The starting design was a 66-residue helical minibinder against a DUF3830 domain-containing protein.

Target sequence: MKVRCTQLLTNDGRGTLESSPWLTLDAEYHVVSLLAYPGGRVLLRLLADNENGLALFDSTAFITVDGTVPDSWEARIREGGTLVFAPTSWLVPGFWEDYYDGDPAAAEAVRQELNKIIGGAPFPDVRDLHGPLTSLELRSAAAVIAEAKETDPWKALMLVLLHFIREISLPMELQPVLTTADAYWISGKGTPDTLETAKEKCWDYLNQFEMSTQLENAGTRFARALLCVLEPLGDEEARSDTADRFAGVVWDIW

Starting design: MIRRIVRHIIRVLRHSPSFNRLRFDQIESELEDDDDFSPDEIQELYDMTPQELADLYNQWKEENGL

A model of the two together, with the target as the first chain:
Amino acid sequence: MKVRCTQLLTNDGRGTLESSPWLTLDAEYHVVSLLAYPGGRVLLRLLADNENGLALFDSTAFITVDGTVPDSWEARIREGGTLVFAPTSWLVPGFWEDYYDGDPAAAEAVRQELNKIIGGAPFPDVRDLHGPLTSLELRSAAAVIAEAKETDPWKALMLVLLHFIREISLPMELQPVLTTADAYWISGKGTPDTLETAKEKCWDYLNQFEMSTQLENAGTRFARALLCVLEPLGDEEARSDTADRFAGVVWDIW
Amino acid sequence: MIRRIVRHIIRVLRHSPSFNRLRFDQIESELEDDDDFSPDEIQELYDMTPQELADLYNQWKEENGL
Repeated sequence: MKVRCTQLLTNDGRGTLESSPWLTLDAEYHVVSLLAYPGGRVLLRLLADNENGLALFDSTAFITVDGTVPDSWEARIREGGTLVFAPTSWLVPGFWEDYYDGDPAAAEAVRQELNKIIGGAPFPDVRDLHGPLTSLELRSAAAVIAEAKETDPWKALMLVLLHFIREISLPMELQPVLTTADAYWISGKGTPDTLETAKEKCWDYLNQFEMSTQLENAGTRFARALLCVLEPLGDEEARSDTADRFAGVVWDIW
Repeated sequence: MIRRIVRHIIRVLRHSPSFNRLRFDQIESELEDDDDFSPDEIQELYDMTPQELADLYNQWKEENGL
């Protein structure tokens, strides 16, 4: 099923927006699931612009250009009468929470079903990527490392982020922070207290600048990137949040 | 506002031009963990559009003086 975006609507549907960070006028989108509410509202799940993951959009923003229903869809009526069309694996309770938390099994289930619906491989294998990555590519890299039965999935993420930090020209004041992070994660040298001291150095650097200017300066953005690798422990939620912050600081969101 | 809701909002909106990523770490560090969501409340959250999430986030910021 394919739709074309014909308008950018406000939430109440009574006005239009000049632009959207998620949709482009006249662009075509594959519909990968559909929700129809008892009140007549229809939401379309599609891949938003810049490959930032799946999101829901009101069907009134679109016209249908291909009405073919994907073979992988199953119909389900939820409590309260909402009709859902989606791949069976996406209908499991808590699936979307797991996906947005960066759960590797949920991420792989989405990848497999997108390949069936859209055709080809819409997501690259991020282990083969080099250079600057999007937040989606970083989340997928972290998810793949966690699937590899790593004994420490948090450490695996830290090593991915450190790989990209080394490609950055850090201010001289921040070089000791990178050295400390490398010693901790790569060489197994130092303690959680040494990471805390390195965080203090990052904040001492950042505190030289007004908050309103910190996103305009490459050095302050890189100090924020270094903070992402200075936590000794993180759970599944922290892995996803940290990948998102890193991408947003280094690769283009302010 | 519940930490799980704010986390979801931020993850969907992270590439929005109007979203201030610099404040995320400050907001999250101040939130209490809250695991008492009902299944229906969670489902409503994950049934929101990105624009609805943006409006909810801006409302939450205003109510908390952020």

Binder helix 1 offered R4, R7 and R11 to an acidic patch around target E97 and D101, while H8 and V12 lay against target Y100. On helix 3, Y46 nestled against target W96, E97 and Y100, and D47 paired with target R78. On helix 4, P50 rested on target W22, A55 and F57. All structures and binding outcomes here came from computation rather than measurement.

Each step was made on the baseline, the best design up to that point.

## Step 1

In H8F+D47E+D55Q+E62K, the outgoing H8 had touched target Y100, D47 target Y37 and R78, and D55 target N11; E62 had no lasting partner. Our calculations indicated that the set strongly favored complex formation, and it became the baseline.

F8 stayed on target Y100, while E47 kept both polar bonds and also reached target L35 and L56. Q55 lost the hydrogen bond to target N11. A greasier ring and a longer acid plausibly fitted better, though neither was tested alone.

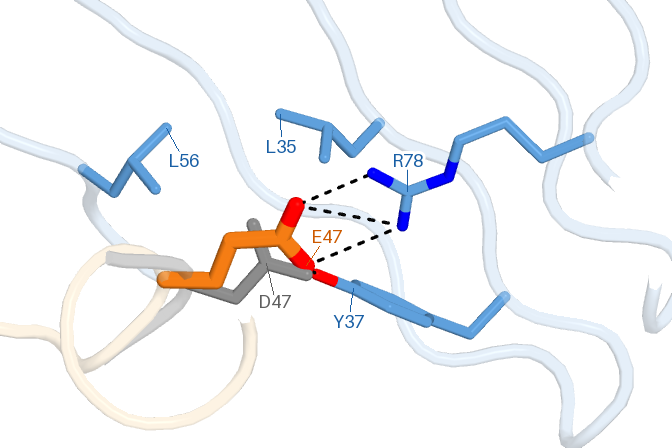
D47E beside target L35, Y37, L56 and R78, with the old side chain gray, the new one orange and target residues blue. Each close-up shows one of several predicted models, with close polar atoms joined by dashes; only those that persist from model to model count as bonds in the text.

## Step 2

Y46E replaced the ring lying against target W96, E97 and Y100. Predicted consequence: greatly weakened binding, so the baseline stood.

The variant could not be placed reliably. Glutamate probably sacrificed aromatic packing while bringing a negative charge next to target E97.

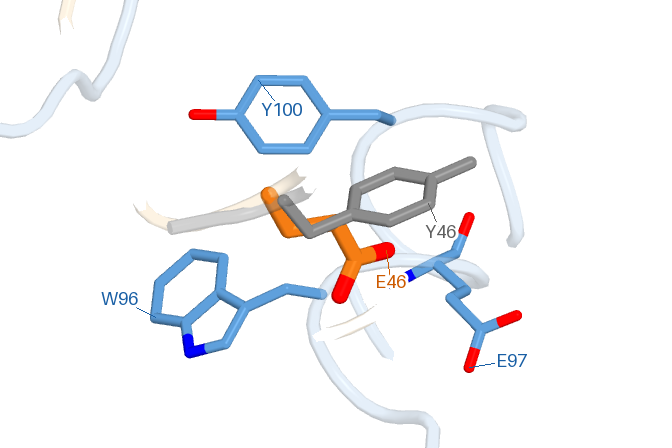
Y46E beside target W96, E97 and Y100.

## Step 3

P39D altered a helix 3 residue with no persistent target contact. Compared with the baseline, it was predicted to enhance affinity, and it was kept.

D39 also stayed off the interface, but binder R11 traded a hydrogen bond to the backbone of target Y100 for one to target Y99. Aspartate often suits the start of a helix, so the benefit may have been indirect.

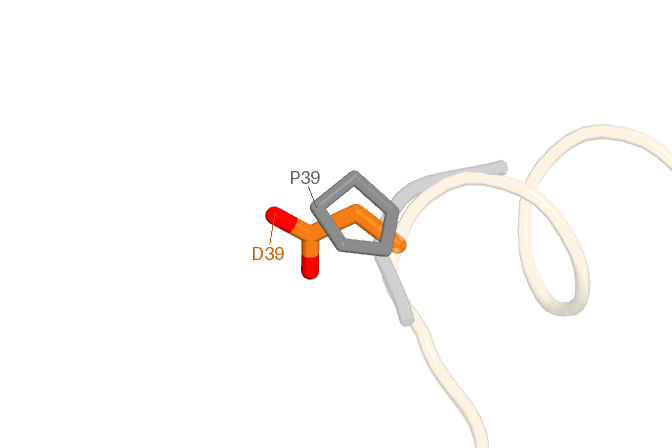
P39D, with no target residue close enough to draw.

## Step 4

R3M+R7P+R11E+R14K replaced arginines along helix 1. R3 had no regular partner, but R7 had paired with target D101 and E237, R11 had engaged target Y99 and Y100, and R14 had paired with target D244. Our calculations indicated that this strongly disfavored complex formation, and it was dropped.

No dependable binding mode emerged. Likely causes were a proline within the helix and lost positive charge facing an acidic surface, but these could not be separated.

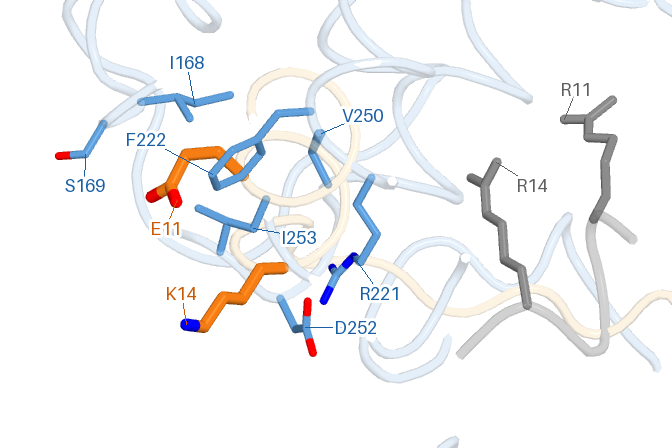
R14K and R11E, drawn with target residues including R221, F222 and D252.

## Step 5

Before R11V+V12A+R21I+P50A, R11 had engaged target Y99 and Y100, and the V12 backbone had hydrogen-bonded to target W22. R21 had lain against target R245, and P50 against target W22, A55 and F57. Predicted consequence: much weaker binding, leaving the baseline unchanged.

The binder's placement was uncertain. Shrinking several interface side chains together may have removed too much packing and hydrogen bonding.

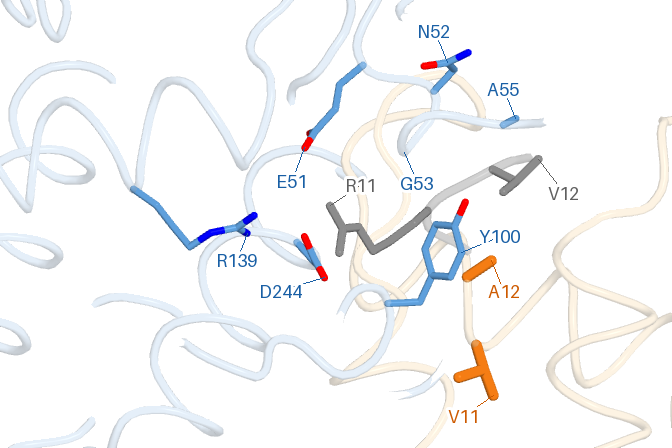
R11V and V12A with target residues including N52, A55 and Y100.

## Step 6

I9L+E30I+A54L+K61R involved only residues without sustained target contact. Compared with the baseline, it was predicted to enhance affinity and was carried forward.

L54 grazed target W22, and binder Q55 gained a hydrogen bond to target N11, although binder I42 and E47 lost some packing. These small shifts did not clearly explain the gain.

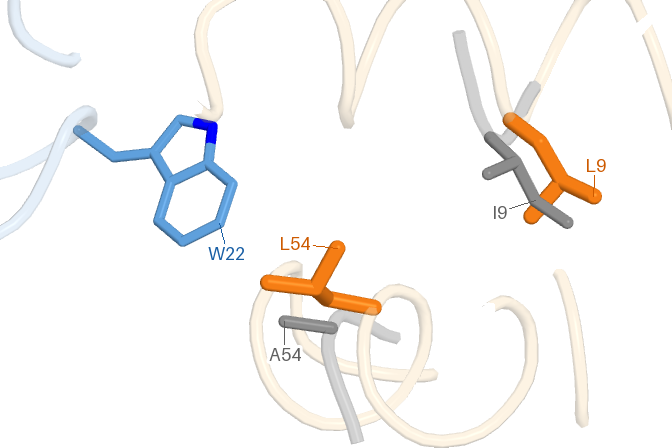
A54L and I9L with target W22.

## Step 7

H15G removed a loop side chain that had leaned on target N50 and W251. Our calculations indicated that it was roughly neutral toward complex formation, and it was not adopted.

G15 only brushed target P21. New hydrogen bonds from binder R11 and Q51 may have offset the lost packing.

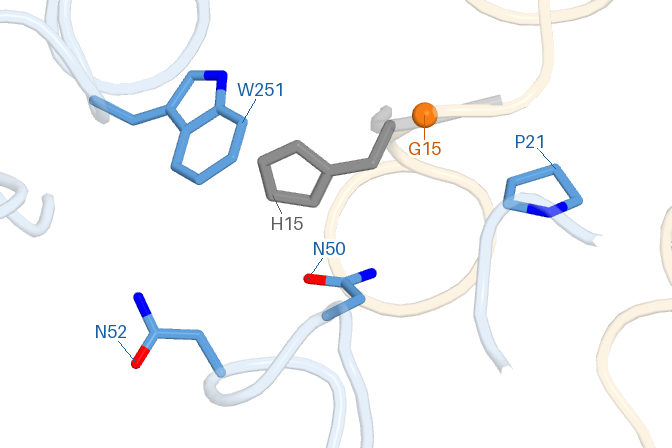
H15G with target P21, N50, N52 and W251.

## Step 8

In R3S+L22G+Y46E, R3 had formed a salt bridge with target E237, Y46 had lain against target E97 and Y100, and L22 had no fixed partner. Predicted consequence: greatly weakened binding, and the set was discarded.

No convincing complex emerged. Y46E had been damaging alone and probably sufficed here.

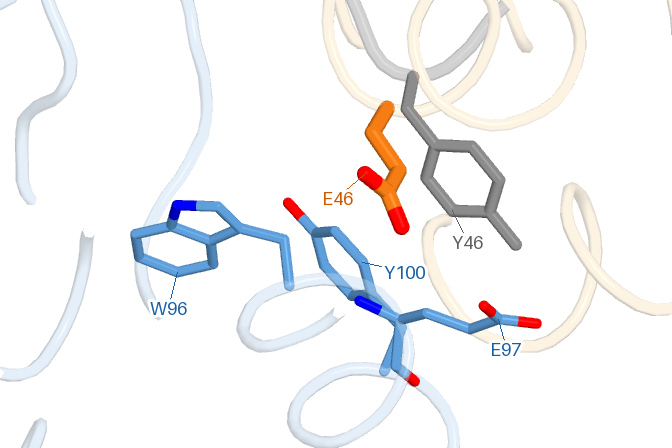
Y46E with target W96, E97 and Y100.

## Step 9

Before H15G+E47D+Q55E, H15 had touched target N50 and W251, E47 target L35, Y37 and R78, and Q55 target N11. The combination was predicted to roughly preserve affinity, so the baseline stayed.

The binder shifted, but D47 still bonded to target Y37 and R78, and E55 to target N11, while G15 skimmed target P21. Either acid therefore seemed workable at position 47.

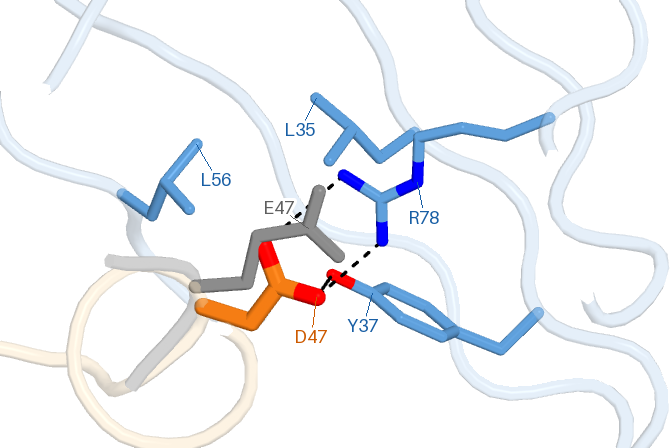
E47D with target L35, Y37, L56 and R78.

## Step 10

In R4S+L22A+Y46D+E47D, R4 had engaged target E97, D98 and D101, while L22 lacked a lasting contact. Y46 had touched target E97 and Y100, and E47 target L35, Y37 and R78. Our calculations indicated that these changes strongly disfavored complex formation, and none was kept.

The variant found no reliable position. Since E47D had been tolerated in step 9, losing the arginine and the aromatic ring seemed the likelier causes.

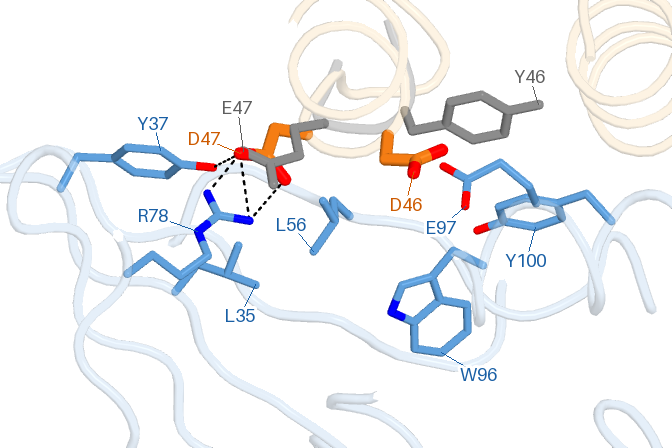
E47D and Y46D with target residues including Y37, R78, E97 and Y100.

## Step 11

Before V12Y+D25Y+P50S+Q55S, the V12 backbone had bonded to target W22 and D25 had grazed target R245. P50 had covered target W22, A55 and F57, and Q55 had bonded to target N11. Predicted consequence: much weaker binding, so the baseline held.

New contacts could not be assigned with confidence. Crowding at position 12 or lost nonpolar packing at 50 might have been responsible.

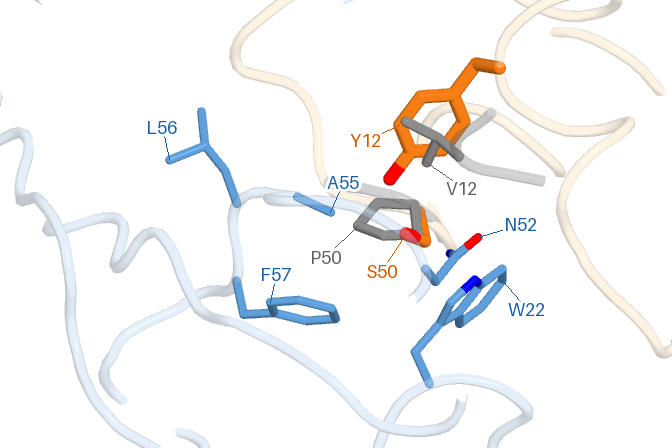
V12Y and P50S with target residues including W22, A55 and F57.

## Step 12

In V12W+R21E+L22W+Q43Y, V12 had made its backbone bond to target W22 and Q43 had brushed target R78; R21 and L22 had no consistent partners. Compared with the baseline, the set was predicted to reduce affinity sharply and was dropped.

No trustworthy arrangement emerged. Tryptophan may have been too bulky at position 12, although that change was not isolated.

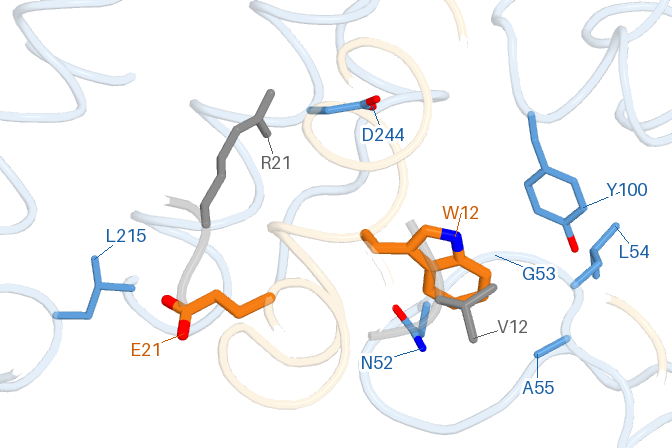
V12W and R21E with target residues including N52, Y100 and D244.

## Step 13

N20E+D34A+S38T changed loop and helix 2 residues that made no regular contact with the target. Our calculations indicated that it favored complex formation, and it became the baseline.

The new side chains also lacked partners, but the binder moved and its R11 gained a hydrogen bond to the backbone of target N52. The benefit was probably indirect, and its source remained unclear.

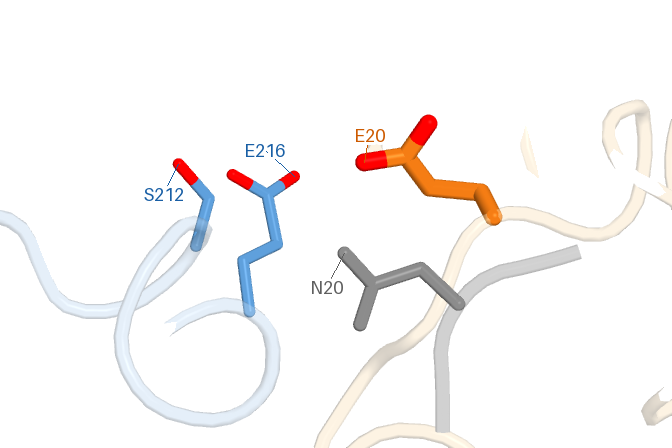
N20E with target S212 and E216.

## Step 14

Before R4M+R14K+L22K+Y46W, R4 had bonded to target E97, D98 and D101, and Y46 had sat against target W96, E97 and Y100. R14 had skimmed target N50, L133 and W251, and L22 had no stable contact. Predicted consequence: greatly weakened binding, and the baseline remained.

In a shifted complex, M4 touched target E97 without any salt bridge, while W46 still met target E97 and Y100. Binder R11 lost its bonds to the backbones of target N52 and Y99. Lost charge pairing, or displacement by the larger ring, could explain the decline.

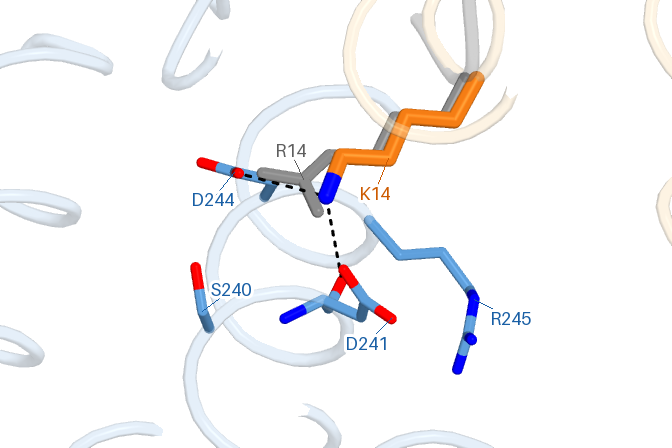
R14K with target S240, D241, D244 and R245.

## Step 15

E52D shortened the helix 4 acid paired with target R41. Compared with the baseline, it was predicted to leave affinity about the same and was not retained.

D52 kept the salt bridge, suggesting that charge mattered more than reach here.

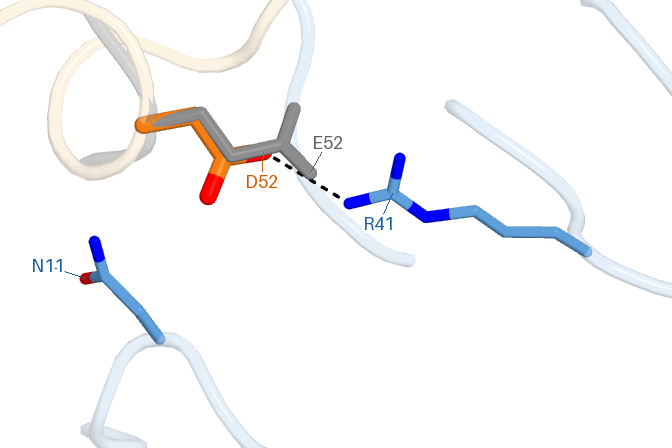
E52D with target N11 and R41.

## Step 16

P50D replaced the proline seated on target W22, A55 and F57. Our calculations indicated that it strongly disfavored complex formation, so proline stayed.

No well-defined complex resulted. Burying a carboxylate against this nonpolar patch probably cost both hydration and the close fit of the proline ring.

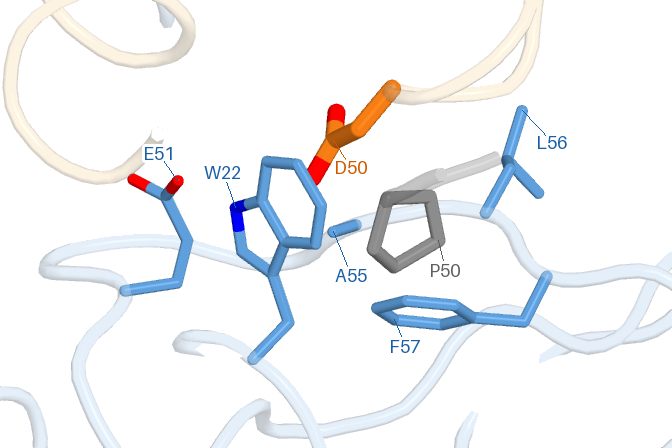
P50D with target W22, E51, A55, L56 and F57.

## The resulting design

The best design came from step 13 and combined the changes of steps 1, 3, 6 and 13. It was predicted to bind far better than the start, with a confidently modelled interface.

Final sequence: MIRRIVRFLIRVLRHSPSFERLRFDQIESILEDADDFTDDEIQELYEMTPQELLQLYNQWRKENGL

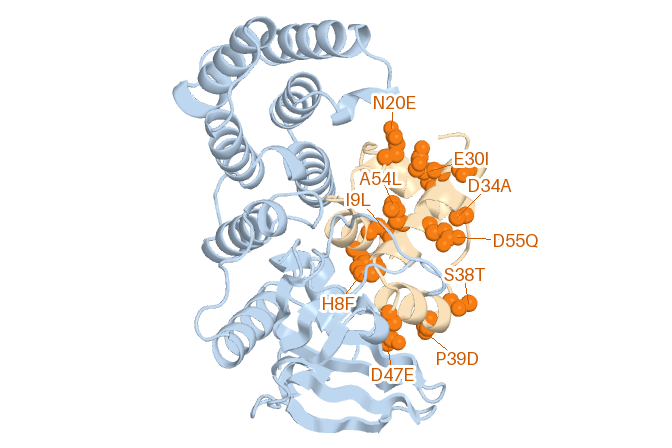
The final complex, with the target pale blue, the binder pale orange and side chains that differ from the start as orange spheres.

The predictions favored a positively charged face on binder helix 1, with R4 and R7 meeting the acids around target D101 and R11 hydrogen-bonding to target N52 and Y99. They also favored F8, V12 and Y46 around target Y100, and P50 on target W22, A55 and F57. Evidence was clearest for Y46 and P50, each changed alone. Acids of either length suited positions 47 and 52, opposite target R78 and R41, while the H15 side chain appeared dispensable. Changes outside the interface also brought predicted gains.

Above all, the predictions argued against acids at binder positions 46 and 50. Less directly, from combined changes, they argued against stripping the arginines from helix 1, putting proline within it, or resizing V12.